# Reading the interface between a minibinder and a BON domain protein

A loop valine stands out on the target, a BON domain-containing protein from Micromonosporaceae: side chains from two helices of the starting 83-residue minibinder converge on it.

Target sequence: MAQTPHGTDRNLQAGIADLLKRMAGETAHVGVSVRGGMVTLFGEVGSTTERLRTRQAAIGMHGVRGVADEMVVREPGTPGASDADLTQLANRLLATDAAVPAGAVRADVRGCVLTLSGAVAVTGQREAAARAVRNLPGIVGLRDDIRVARPATDDDRRSG

Starting binder: PSDREFVRRYLRLFRRAARELGDETMLEKVEEAERRVRRSRRAFRRFRRRVRAAVEHGFVDPDDPEALQRLFWKVYNDIRYLN

A model of the two together, with the target as the first chain:
Amino acid sequence: MAQTPHGTDRNLQAGIADLLKRMAGETAHVGVSVRGGMVTLFGEVGSTTERLRTRQAAIGMHGVRGVADEMVVREPGTPGASDADLTQLANRLLATDAAVPAGAVRADVRGCVLTLSGAVAVTGQREAAARAVRNLPGIVGLRDDIRVARPATDDDRRSG
Amino acid sequence: PSDREFVRRYLRLFRRAARELGDETMLEKVEEAERRVRRSRRAFRRFRRRVRAAVEHGFVDPDDPEALQRLFWKVYNDIRYLN
């Protein structure tokens, strides 16, 4: 399957990877993928400052059309959290996010997979919940089982 | 299939994905992960647990190099602290 001109994206990916190696420190634990000039950064950095520097370095590369920042901040030497610790943290993140209705969504982490459940009124609230916990360190994936009320609710709001 | 065979299979899949994507940094880290898994029972168990969870829940297609790349970095960053 020939998807994209791999040469251009591959050259950009290699250039960003080399740049991150030369920046030294925790950026060596960041993966890079490029598709159609869109860069995705993933993996771990040691601080919020490092996350910003890494993102800006990628944005500044010639040929980058955009950057999706999926990096996780984890301070060096911090051991991995248990499923119970991650569940607690995820639920705190949900509870403190203003776009997530209080008490509407619950997280459960089991075997390093985070499952969101509950019910919200609009799709934007479901998306906000997923964003609030997407970069939680130590999970390998997110299962979004949140239910959204019927589209008729959206029509009613629009006409009101 | 034994836990050792499962872990070896996914290390090979990660290495193949790194080569197919031309990701030399990933290739270096796969070799490091393999050494850690051989030297540490904690790293072995953590690697196995993370990868098995992703596979069982359908988060990775073993025929998709980009999906393998993303999974690998999550697993690598989780085990690199274990010695």

Every structure here is computed, and every binding outcome is inferred from those models rather than measured. Each trial alters the current lead, initially the starting binder, and only improvements are carried forward.

## The rim and the valine loop

Trial 1. Binder Gly22 grazes target Arg10 and Gln13, while binder Lys29 grazes target Ala28 and His29. What do Gly22→Lys and Lys29→Ile do to predicted affinity?

Prediction: They lower it. No reliable binding arrangement emerges, so contacts cannot explain the loss.

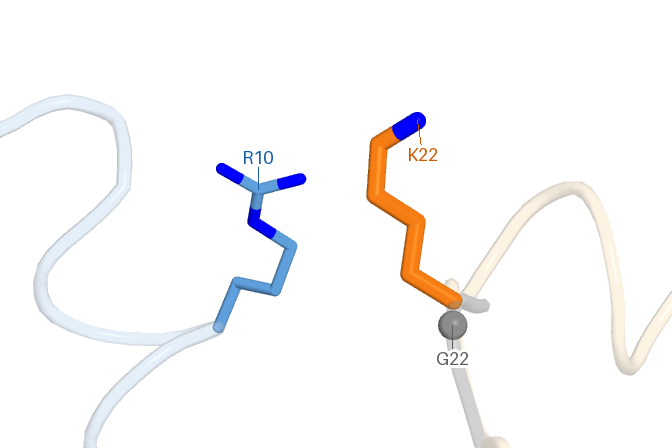
Gly22→Lys near target Arg10, with the old side chain gray, the new one orange and the target residue blue. These views use one predicted model apiece and draw its polar contacts as dashes; the discussion ignores those that don't recur across predictions.

Trial 2. Arg50, on binder helix 3, rests against target Cys112 and Val140. How is modelled binding affected by Arg50→Met?

Prediction: Very positively, and this becomes the current lead. Met50 lies against target Gly138 and Val140, and binder Phe59 also reaches Val140. A flexible, uncharged side chain probably suits this nonpolar patch better than arginine.

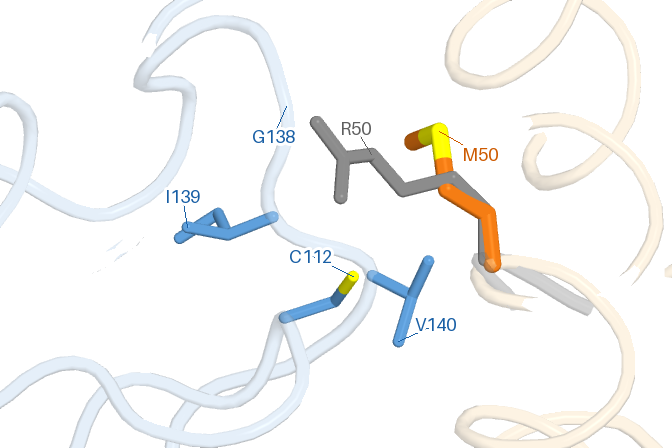
Arg50→Met with target Cys112, Gly138, Ile139 and Val140.

Trial 3. Ala54, on the same helix, touches target Val140. Where does the Ala54→Ile variant land relative to the current lead?

Prediction: Far below it. Ile54 still touches Val140, but binder Phe59 no longer does, and binder His57 loses its backbone hydrogen bond to target Arg143. The branched side chain may crowd its neighbors.

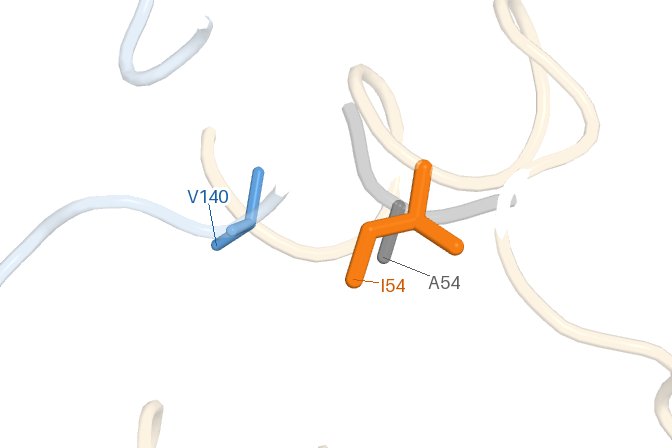
Ala54→Ile beside target Val140.

## The strand face and its borders

Trial 4. Binder Arg46 hydrogen-bonds to the backbone of target Gly138. Arg70, on helix 4, touches target Phe42 and pairs with target Glu70. Do Arg46→Ile and Arg70→Val raise, lower or preserve predicted binding?

Prediction: They lower it. Ile46 meets target Gly80 and Val70 retains Phe42, but both polar links disappear. Either loss could be responsible.

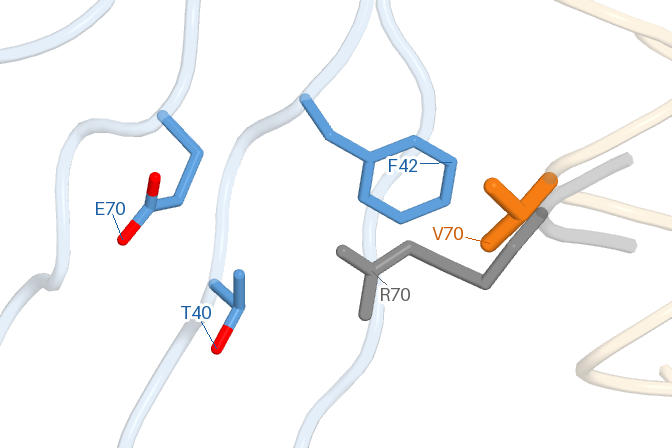
Arg70→Val with target Thr40, Phe42 and Glu70.

Trial 5. Asn77, on binder helix 4, hydrogen-bonds to the backbone of target His29 and touches Glu44. Is any binding benefit expected from Asn77→His?

Prediction: None; it is a liability. His77 contacts target Gly43 and Glu44 without the backbone bond, suggesting that the ring cannot reproduce the amide's geometry.

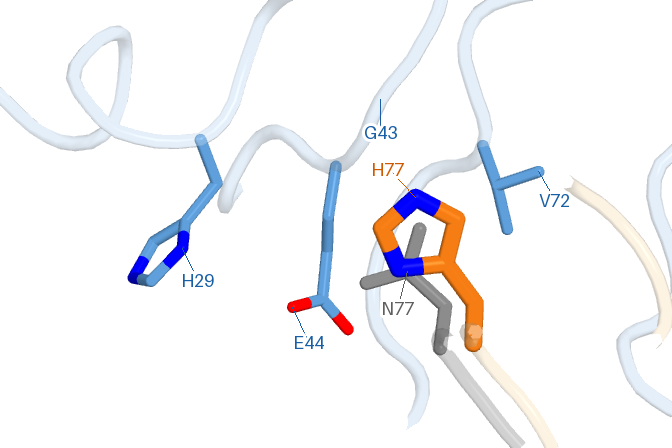
Asn77→His with target His29, Gly43, Glu44 and Val72.

Trial 6. Binder Trp73, one turn earlier, covers target His29, Val30, Gly31 and Phe42. What does Trp73→Tyr do to computed affinity?

Prediction: It leaves it about unchanged, so tryptophan stays. Tyrosine covers the same residues, although some contacts elsewhere lapse. Either aromatic side chain apparently fits this surface.

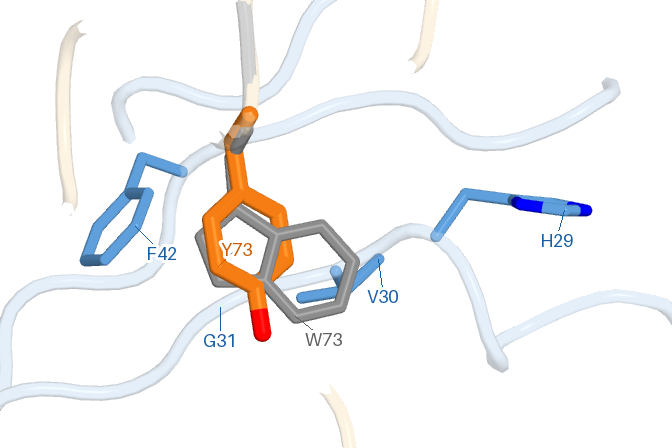
Trp73→Tyr with target His29, Val30, Gly31 and Phe42.

Trial 7. Lys29, on binder helix 2, only brushes target Ala28 and His29. How is predicted binding affected by Lys29→Arg?

Prediction: Hardly at all, and lysine stays. Arginine adds a hydrogen bond to the Ala28 backbone, perhaps merely displacing one to water.

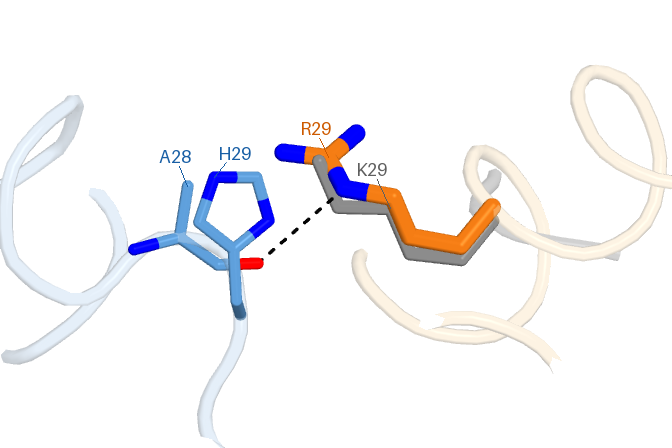
Lys29→Arg beside target Ala28 and His29.

## The flanks of the interface

Trial 8. Binder Arg46 bonds to the backbone of target Gly138, while binder His57 touches target Val113 and makes a backbone hydrogen bond to Arg143. Where does a variant with Arg46→Phe and His57→Asn land against the current lead?

Prediction: Below it. Phe46 trades the Gly138 bond for contact with target Gly80, while Asn57 keeps both partners. As in trial 4, losing Arg46 may matter, but neither trial isolates it.

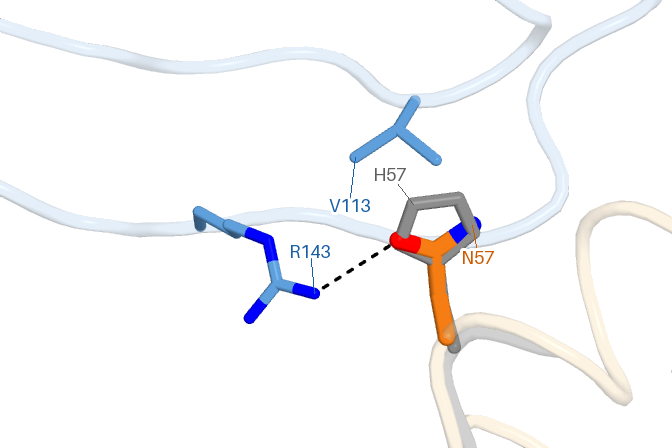
His57→Asn with target Val113 and Arg143.

Trial 9. Glu66, on binder helix 4, forms a salt bridge with target Arg35. Does Glu66→Asp raise, lower or preserve modelled binding?

Prediction: It roughly preserves it, and glutamate stays. The shorter acid still reaches Arg35, so length seems uncritical here.

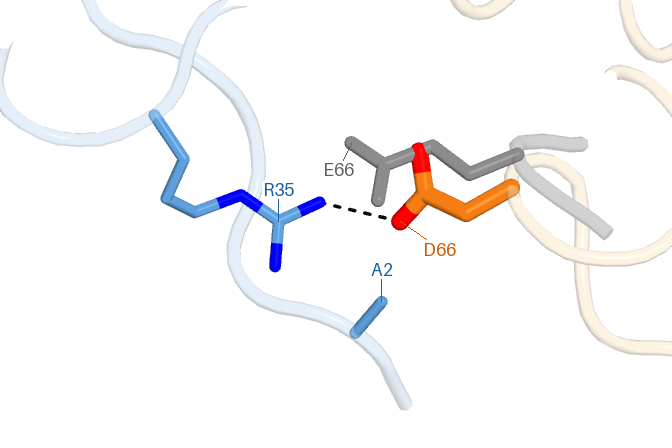
Glu66→Asp with target Ala2 and Arg35.

Trial 10. Binder Met50 touches target Gly138 and Val140, and Tyr81, on helix 4, lies along target Arg74, Pro76 and Gly77. Is any binding benefit expected from Met50→Val with Tyr81→Glu?

Prediction: None; the pair is a severe liability. The binder cannot be placed reliably, leaving no contacts to interpret. Shorter reach at 50 or charge in place of a ring at 81 could contribute.

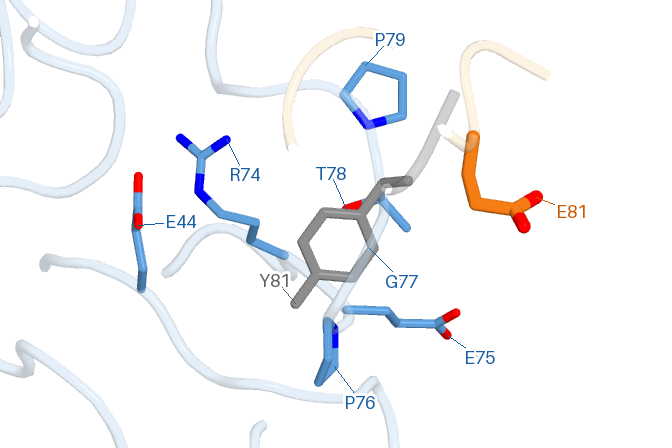
Tyr81→Glu with target Glu44 and the loop from Arg74 to Pro79.

## Around target Val113 and Arg143

Trial 11. Phe59, in a binder loop, nestles among target Val113 and Val140 through Arg143. Binder Gln69 bonds to the backbone of target Val32 and touches Phe42. What do Phe59→Asp and Gln69→Phe do to predicted affinity?

Prediction: They lower it. Asp59 only skims the patch, and Phe69 meets target Gly31, Val32 and Ser33 without the backbone bond. Lost nonpolar packing and lost hydrogen bonding are both plausible causes.

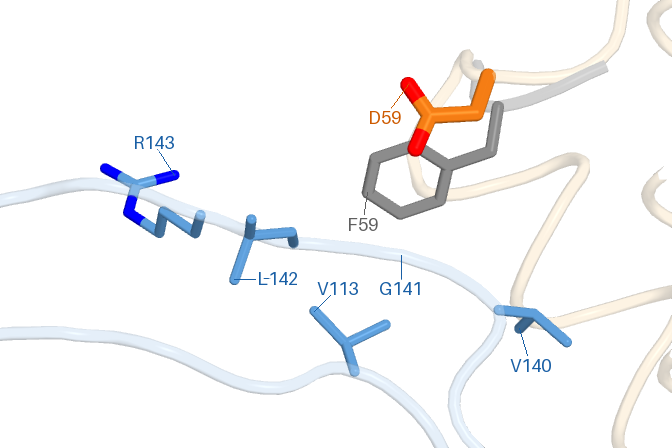
Phe59→Asp with target Val113 and Val140 through Arg143.

Trial 12. Ala53, on binder helix 3, lightly touches target Gly111 through Val113 and Val140, beside the patch binder Phe59 covers. How is computed binding affected by Ala53→Trp and Phe59→Leu?

Prediction: Very negatively. Trp53 rests on target Cys112 and Val113, but Leu59 holds no lasting contact. Leucine may be too small, or tryptophan may push it away.

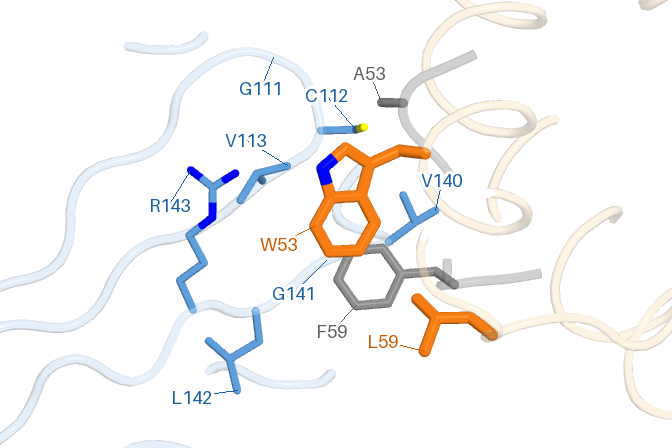
Phe59→Leu and Ala53→Trp with target Gly111 through Val113 and Val140 through Arg143.

Trial 13. Binder His57 contacts target Val113 and Arg143, and Asp78, on helix 4, forms a salt bridge with target Arg74. Where do His57→Asn and Asp78→Ala place the design relative to the current lead?

Prediction: Below it. Asn57 keeps both partners, whereas Ala78 has none. The missing salt bridge is a possible cause, though it is not tested alone.

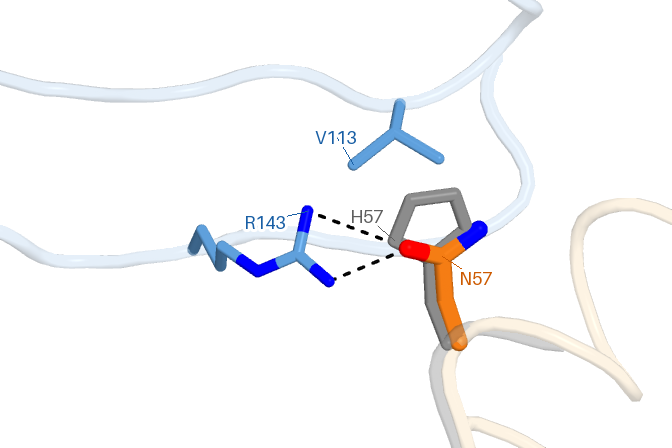
His57→Asn beside target Val113 and Arg143.

## The target helix and its surroundings

Trial 14. Thr25, on binder helix 2, brushes target Ala17 and Lys21, while binder Gln69 engages target Phe42 and the Val32 backbone. Do Thr25→Asn and Gln69→Asn raise, lower or preserve predicted binding?

Prediction: They raise it, and both join the current lead. Asn25 rests on Lys21 and bonds to the backbone of target Ala28, while Asn69 keeps glutamine's contacts. Binder Leu21 and Asp23 also settle against the target helix. This closer fit may outweigh the salt bridges lost by binder Glu28 and Asp78, but neither replacement can be credited separately.

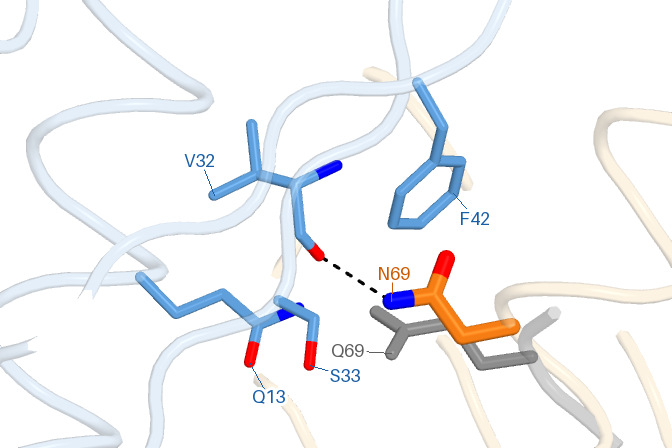
Gln69→Asn with target Gln13, Val32, Ser33 and Phe42.

Trial 15. Leu13, on binder helix 1, has no consistent target partner. Is any binding benefit expected from Leu13→Arg?

Prediction: No real benefit or harm, so leucine stays. Arginine finds no partner either, probably because this position lies outside the interface.

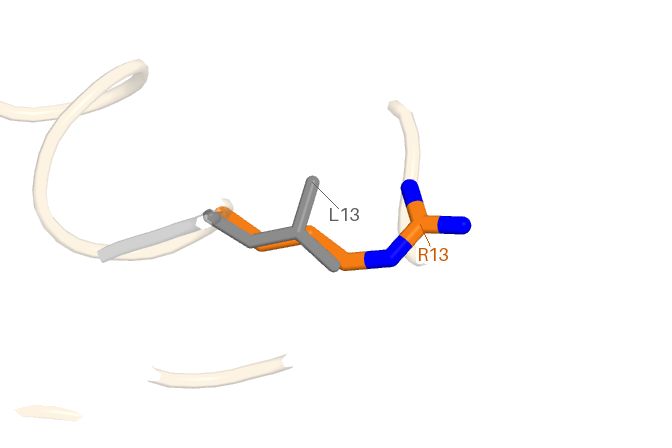
Leu13→Arg, with no target residue near enough to draw.

## The target loops along helix 4

Trial 16. Binder His57 now touches only target Val113, and binder Lys74 lies against target Val140 and bonds to its backbone. What do His57→Asn and Lys74→Arg do to modelled affinity?

Prediction: They raise it, and both enter the current lead. Asn57 hydrogen-bonds to target Arg143. Binder Arg74 still touches Val140 and now bonds to the backbones of target Arg134 and Ile139. Its broad guanidinium group may suit the loop's carbonyls. His57→Asn also appears in two losing pairs, which hints that arginine contributes, but does not isolate it.

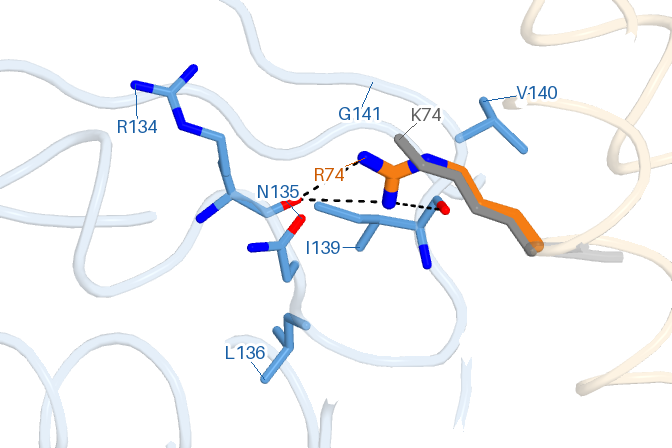
Lys74→Arg with target Arg134 through Leu136 and Ile139 through Gly141.

Trial 17. Binder Lys29 now rests on target Ala28, while binder Arg80 touches target His29 and pairs with Glu44. How is predicted binding affected by Lys29→Thr and Arg80→Gln?

Prediction: Negatively. Neither new residue keeps a stable contact, the binder shifts, and helix 1 loses contacts with target Arg10 and Gln13. Removing the charge opposite Glu44 may contribute, as may shortening position 29.

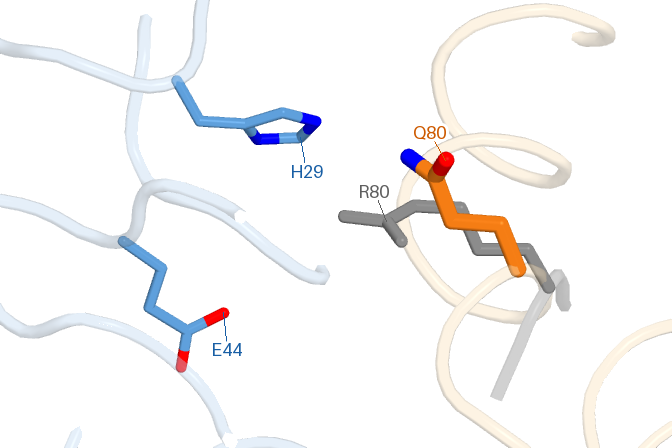
Arg80→Gln with target His29 and Glu44.

Trial 18. Binder Tyr81 now hydrogen-bonds to target Glu44 and leans on target Arg74. Where does the Tyr81→Glu variant land relative to the current lead?

Prediction: Far below it. Glu81 merely grazes target Glu26 and Pro76, and the binder moves, again losing helix 1 contacts. Losing the ring and bringing an acid near target Glu26 and Glu44 probably both hurt. This replacement could alone account for trial 10, leaving the effect of Met50→Val unresolved.

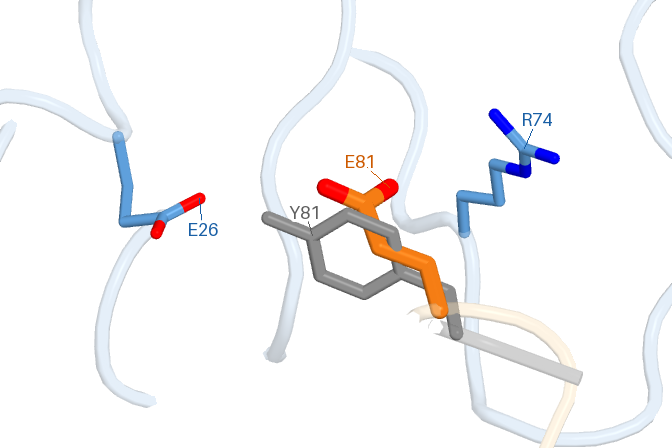
Tyr81→Glu with target Glu26 and Arg74, the old binder laid onto the new pose.

## The whole interface

The best design comes from trial 16 and carries Thr25→Asn, Arg50→Met, His57→Asn, Gln69→Asn and Lys74→Arg. It is predicted to bind far better than the start, with a confidently modelled interface.

Final binder: PSDREFVRRYLRLFRRAARELGDENMLEKVEEAERRVRRSRRAFRRFRRMVRAAVENGFVDPDDPEALNRLFWRVYNDIRYLN

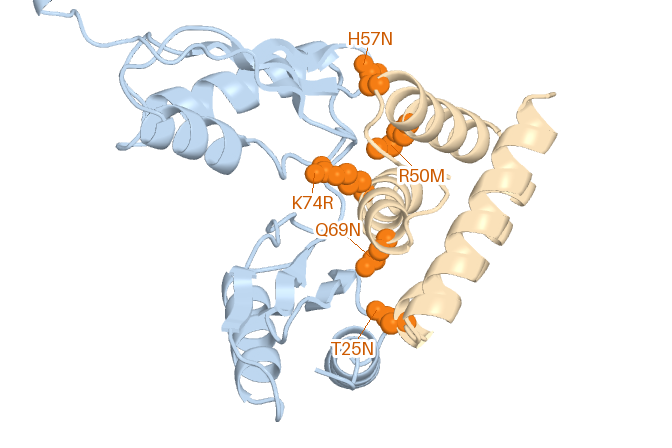
The final complex, with the target pale blue, the binder pale orange and side chains that differ from the start as orange spheres.

Around target Val140, the predictions favor a fitted nonpolar cluster on the binder: methionine at 50, the only gain traced to a single replacement, a small residue at 54 and, on evidence from paired replacements, phenylalanine at 59. They favor hydrogen bonds to the target backbone from Asn77 and, less certainly, from arginines at 46 and 74 and an amide at 69. Asparagines at 25 and 57 are supported only as members of pairs.

Along binder helix 4, the models accept tryptophan or tyrosine at 73 and either acid at 66, and favor Tyr81 and probably Arg80 opposite target Glu44. They argue against branched bulk at 54, arginine at 50, histidine at 77 and glutamate at 81.